Side-chain packing in a minibinder for a bacterial DNA methyltransferase

The surface covered by the binder consisted of a helix near the target's C-terminus, the loops at either end of it, and a few neighbouring residues from earlier in the chain. The target was a bacterial methylated-DNA--protein-cysteine methyltransferase, an enzyme that repairs alkylated DNA. Every structure and every statement about binding here came from computational prediction, not from measurement.

Target sequence: MTLFYKEMESPVGKLKLVASEKALVAVLWEQERPDRVRLDTPKLDQHHPILLKAERQLREYFAGERTQFELPLEPRGNEFQKKVWRALREIPFGKTRSYLDLAKAIGSPKASRAVGAANGKNPLSIVIPCHRVVGTDGALTGFAILLALEARAGGPVKG

Starting binder, 82 residues: QRNRRFVVFSFDDDGRIVAVGLIFTDASGNERAIVFEFDDDGIREKAIPVSQLSSRGITVPITDSQFDFLVRFFRAAAEASR

Each variant was built from the best design so far, the incumbent, and compared with it. The starting binder was the first incumbent, and it had no reliably predicted placement on the target.

The first variant was V7A/D14F, in the binder's first strand and a nearby loop, where neither old residue had contacts that could be assigned. The pair left the predicted hold on the target looser. The variant could not be placed reliably either, so no contacts explained the decline, and both edits were dropped.

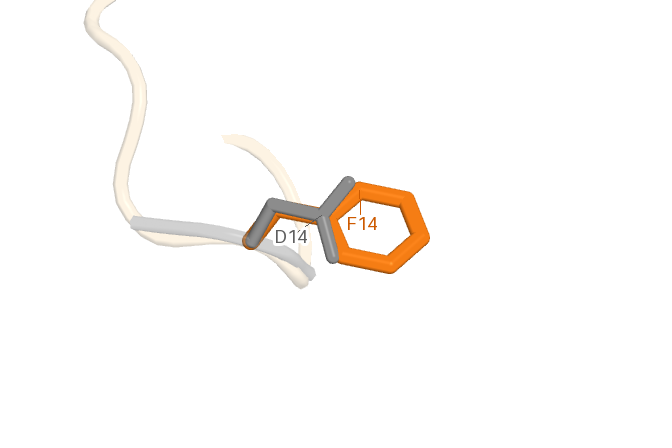
D14F is shown with the old binder laid onto the new pose and no target residue near enough to draw; close-ups show old side chains in gray, new ones in orange and target residues in blue. Only one of the repeated predictions is pictured each time, with dashes for its possible hydrogen bonds; the text follows the consensus of the predictions, so the two can differ.

F9L/P61E/F69W changed the binder's first strand, fifth strand and helix, again with no known contacts to start from. Following these edits, the binder was predicted to bind more tightly, and it became the incumbent. It now had a defined pose: L9 packed against target A144, L147 and A148, the backbone of E61 hydrogen-bonded to target T141, and W69 rested on target P11. Leucine plausibly suited the low, nonpolar surface formed by the alanines, and removing proline freed a backbone NH, but no edit could be credited alone.

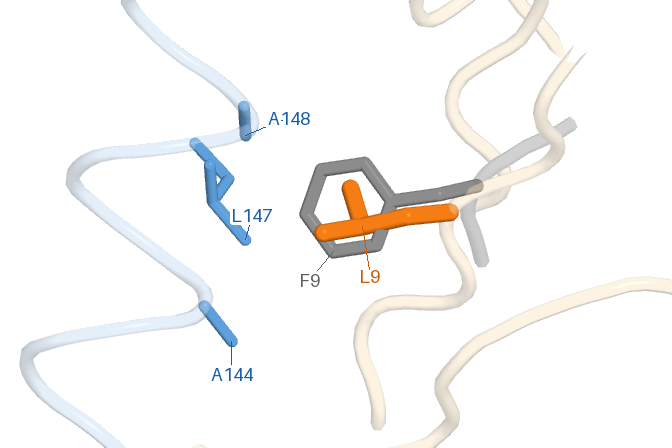
F9L is shown with target A144, L147 and A148.

I17T/S55P altered two binder loops. I17 had lain against target L147 and A151, while S55 had no consistent partner. On this pair of edits, predicted binding suffered severely, and the incumbent stayed. The variant had no dependable pose. Threonine offered less nonpolar surface and proline restricted the backbone, so either could have been responsible.

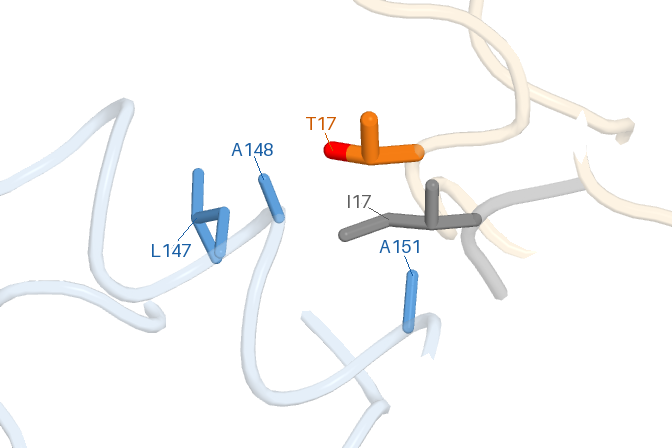
I17T is shown with target L147, A148 and A151.

In V20I/I58R, the binder's V20, in the second strand, had packed on target A148, and its I58, in the fifth, on target V134. The upshot was much weaker predicted binding, and the variant was set aside. Its placement became uncertain. A charged arginine may have been a poor partner for valine, or the extra carbon at position 20 may have crowded the target helix.

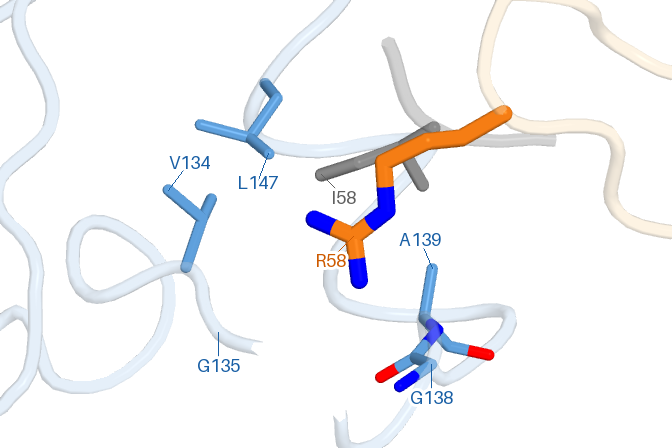
I58R is shown with target V134, G135, G138, A139 and L147.

I17L/E61A/I62V replaced three contacting binder residues. I17 had touched target L147 and A151, E61 had made its backbone hydrogen bond to target T141, and the loop residue I62 had packed on target I145. The variant was predicted to bind far worse and was discarded. No trustworthy pose remained. Alanine could in principle have kept a backbone bond, so the reshaped or shortened nonpolar side chains were also plausible causes.

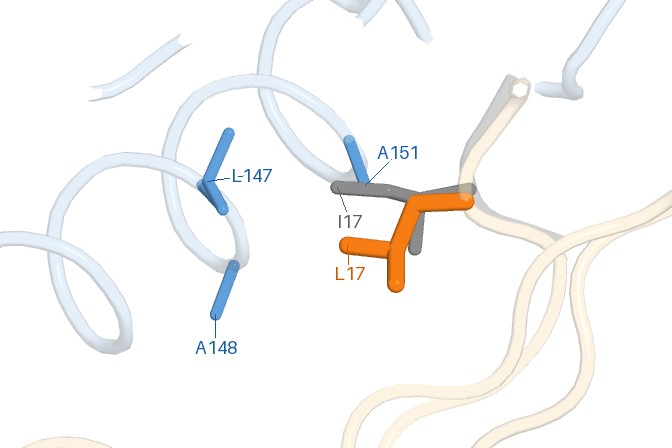
I17L is shown with target L147, A148 and A151.

L9Y/F11T/E61H changed two residues of the binder's first strand along with position 61. L9 had covered target A144, L147 and A148, F11 had met target T96 and V134, and E61 had bonded to target T141. These edits left the modelled hold looser and were not kept. The pose was again unresolved. Tyrosine may have been too bulky for the leucine's place, and threonine too small to stand in for a phenyl ring.

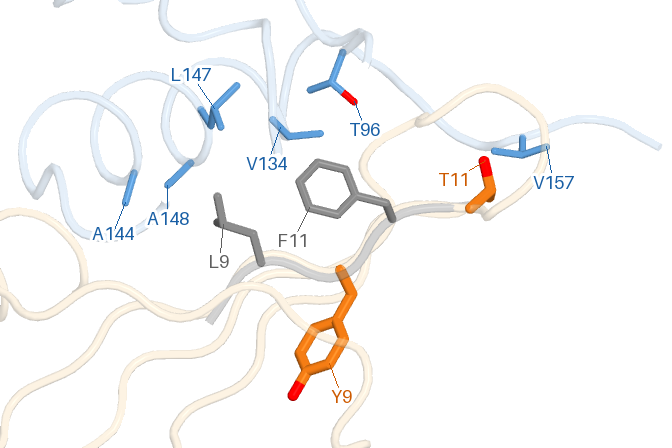
L9Y and F11T are shown on the earlier design's pose with target T96, V134, A144, L147, A148 and V157.

L9Y/I17F/F38M involved binder residues that lined the target helix: L9 on A144, L147 and A148, I17 on L147 and A151, and F38, in the third strand, on A151 and R152. Following these edits, the binder was expected to bind much less tightly, so the incumbent stood. The variant could not be positioned with confidence. Two new rings may have overfilled the space beside the helix. Both variants with Y9 had now fared poorly, although each carried other edits.

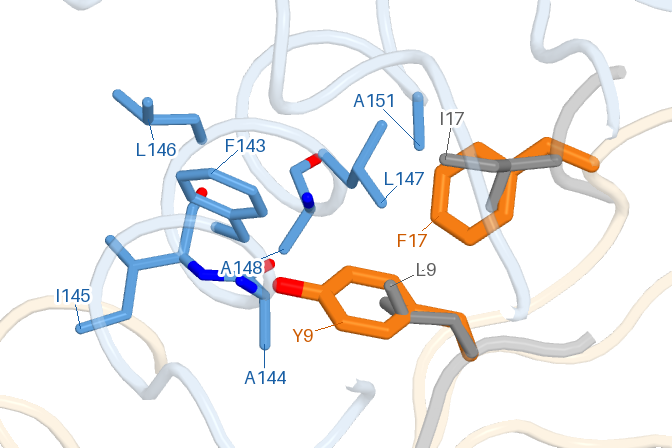
L9Y and I17F are shown on the earlier design's pose with target F143, A144, I145, L146, L147, A148 and A151.

In V7L/R82Q, the binder's V7 had only grazed target A144 and A148, and its terminal R82 had no regular contact. Here predicted binding improved, and the variant became the incumbent. L7 packed on target A144, I145 and A148, while Q82 stayed off the interface, which suggested that leucine's longer reach had filled a gap. Other contacts shifted too. Binder L70 gained packing on target I145, whereas binder F11, I58 and I62 lost theirs on target T96, V134 and I145, respectively.

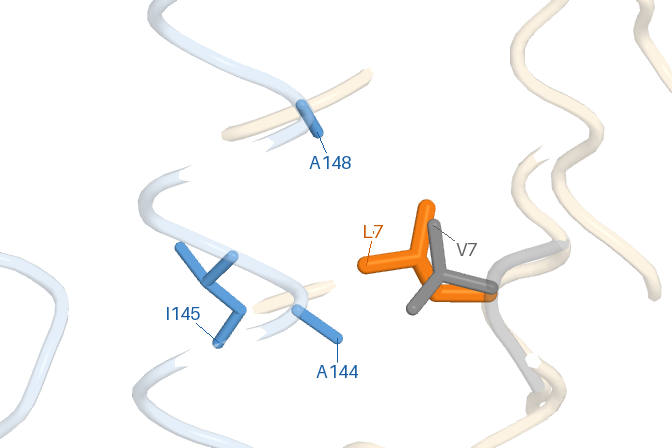
V7L is shown with target A144, I145 and A148.

F11W/V20S came next. Binder F11 now only brushed target T96 and L147, and V20 still sat on target A148. The result was weaker predicted binding, and neither edit was retained. W11 packed on target V134 and L147, and binder I62 and W69 gained packing on target I145 and L149, but S20 had no lasting contact. Losing the nonpolar cover over A148 may have outweighed those gains, though the tryptophan could have carried a cost of its own.

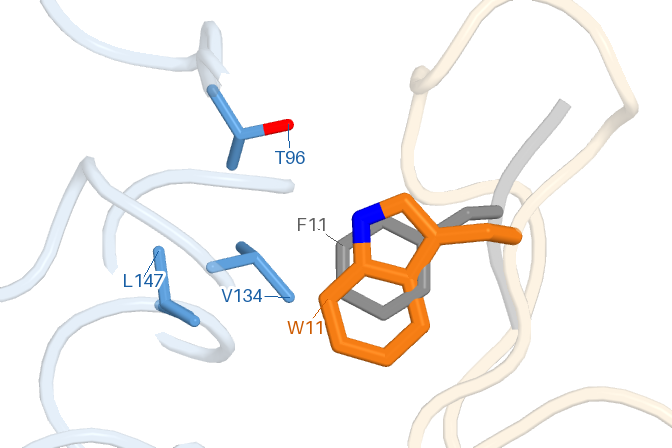
F11W is shown with target T96, V134 and L147.

In I58P/F73Y, binder I58 had lightly touched target V134, A139, A144 and L147, and F73, in the binder's helix, had packed on target L149 and R152. The variant was predicted to bind about as well, so the incumbent was kept. P58 only skimmed target A139. Y73 packed on target G64, L149 and R152, and hydrogen-bonded to R152 and the backbone of L149. Binder I62 and W69 gained packing, while L9 lost target A144 and L70 lost target I145. Gains and losses may have cancelled, particularly since new hydrogen bonds must replace those made with water.

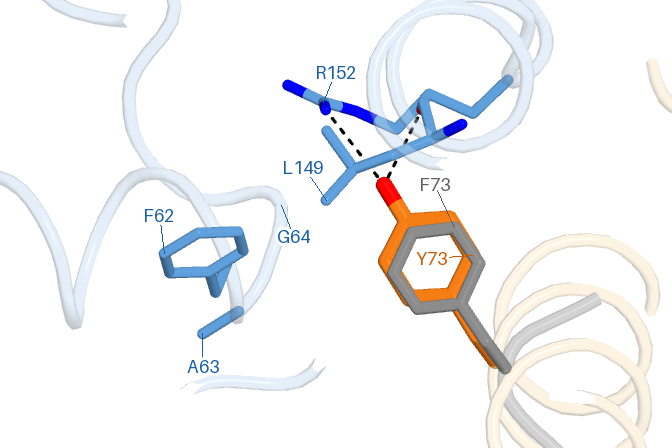
F73Y is shown with target F62, A63, G64, L149 and R152.

F38V/I62L acted at opposite ends of the target helix. Binder F38 had packed on target A151, R152 and P156, while I62 had made only slight contact with target T141 and I145. The pair left the predicted hold tighter and was carried forward. V38 packed on target A151 alone, L62 settled against target I145, and binder F11 regained target T96. Leucine's different branching may have fitted I145 better, and valine, which favors strands, may have steadied the sheet. A large ring at position 38 appeared dispensable.

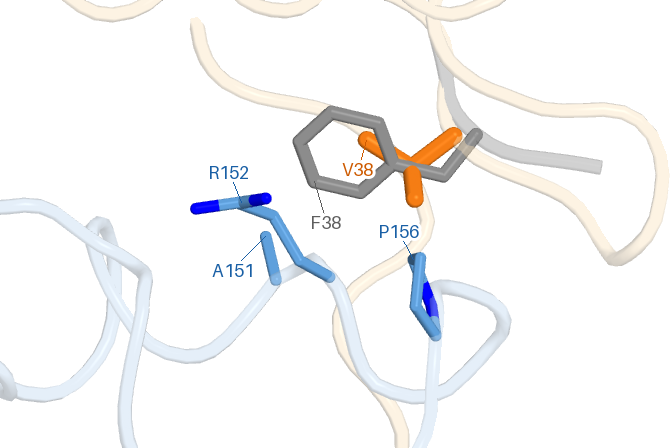
F38V is shown with target A151, R152 and P156.

In D40Y/T59S/L70Y, only the binder's helix residue L70 had a steady partner, target I145; D40 in a loop and T59 in the fifth strand had none. Following these edits, predicted binding was far weaker, and the variant was rejected. It had no credible pose. Tyrosine at position 70 might have wedged the two helices apart, although the other edits could have disturbed the binder's fold.

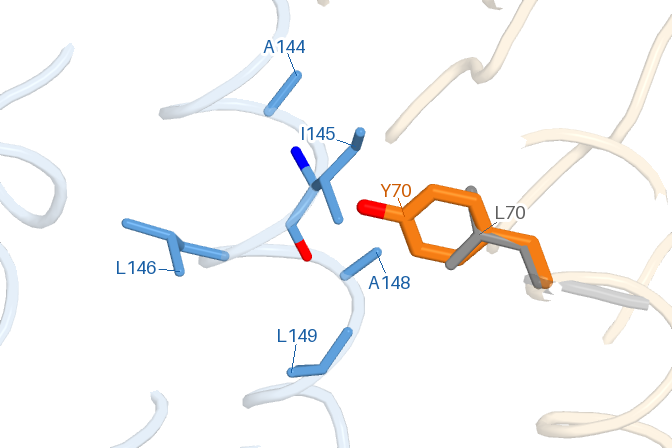
L70Y is shown on the earlier design's pose with target A144, I145, L146, A148 and L149.

I58L/W69I replaced binder I58, which had grazed target V134, A144 and L147, and W69, which had packed on target P11 and L149. In this case predicted binding suffered greatly, and the incumbent remained. L58 made similarly light contacts, with target V134, A139 and L147, but I69 scarcely reached target P11 and no longer met L149. The lost tryptophan was the likelier cause, since its broad ring could span both partners and stack against proline.

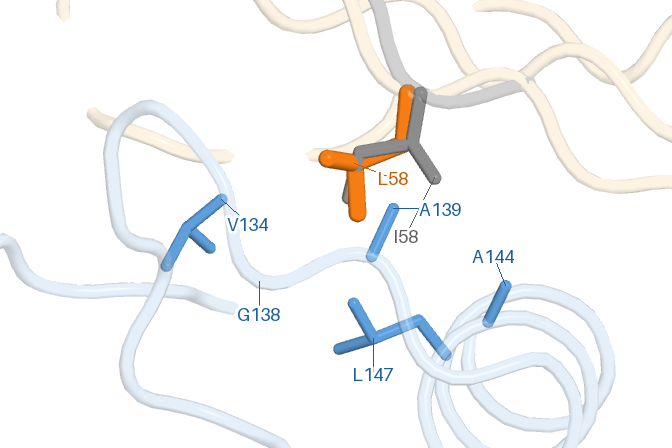
I58L is shown with target V134, G138, A139, A144 and L147.

In I17T/D40P/F74M, binder I17 had packed on target L147 and A151, D40 had no consistent contact, and the helix residue F74 had rested on target A148 and A151. The outcome was better predicted binding, and this variant became the incumbent. T17 kept target A151, P40 brushed target A153, and M74 lightly touched target A148 and A151, while binder L70 gained packing on A148. Smaller side chains may have let the binder sit closer, or proline may have stiffened its loop. Threonine was evidently tolerated at position 17 here, which pointed to S55P, or the different background, as the reason for the earlier decline.

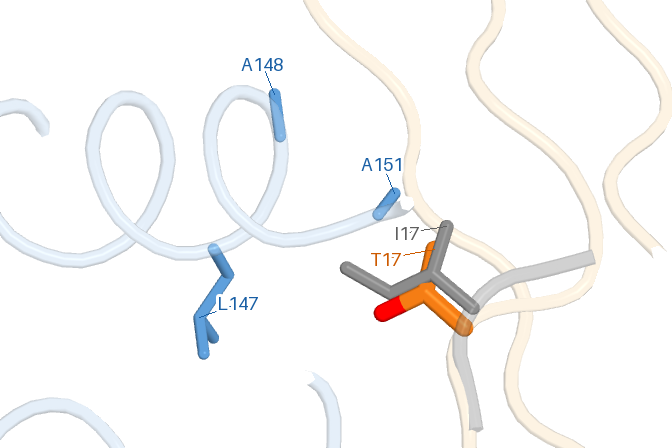
I17T is shown with target L147, A148 and A151.

In P40M/V60L, binder P40 had just touched target A153, and V60, in the fifth strand, had packed on target A139, T141 and A144. The variant was predicted to bind far worse and was not adopted. It lost any reliable pose. Leucine may have been too long for the valine's place, or the loop may have missed the stiffness of proline.

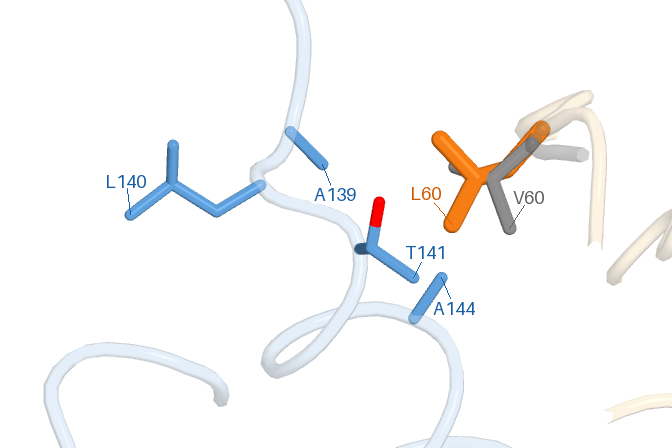
V60L is shown with target A139, L140, T141 and A144.

The best design overall therefore carried V7L/F9L/I17T/F38V/D40P/P61E/I62L/F69W/F74M/R82Q. It had a confidently modelled interface and was predicted to bind far better than the start.

Final binder: QRNRRFLVLSFDDDGRTVAVGLIFTDASGNERAIVFEVDPDGIREKAIPVSQLSSRGITVELTDSQFDWLVRFMRAAAEASQ

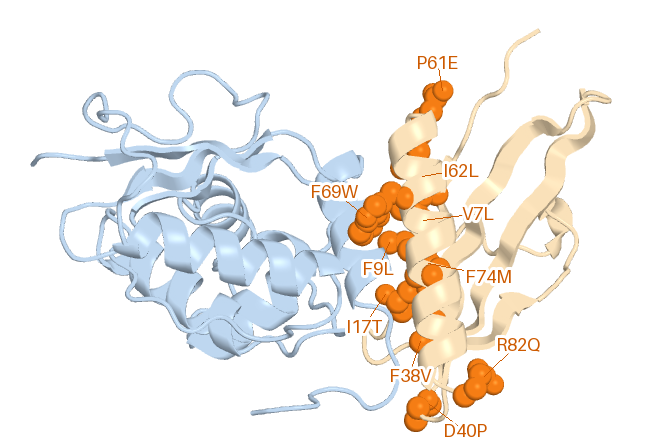
The final complex is shown with the target in pale blue, the binder in pale orange, and side chains that differ from the start as orange spheres.

The predictions favored medium-sized aliphatic side chains over the alanine-rich face of the target helix. Binder L7, L9, V20 and L70 converged on target A148, with L7 and L9 also covering A144. Binder I58 and V60 lay over target A139, and L62 and Q66 met target I145. Small branched side chains, T17 and V38, sufficed at target A151, while V38 and I43 packed on target R152.

Aromatic rings were favored around this core: binder W69 on target P11, F73 on target G64 and L149, and F11 on target T96 and L147. The final hydrogen bonds came from the binder's backbone, from D14 to target K95 and from G15 to target T96.

The predictions argued against tyrosine at binder positions 9 and 70, leucine at 60, arginine at 58, either serine or isoleucine at 20, and a smaller side chain at 69. Each warning came from variants with several edits and so remained an inference. Overall, the modelled target preferred close nonpolar packing along its helix, with the large rings kept to the margins.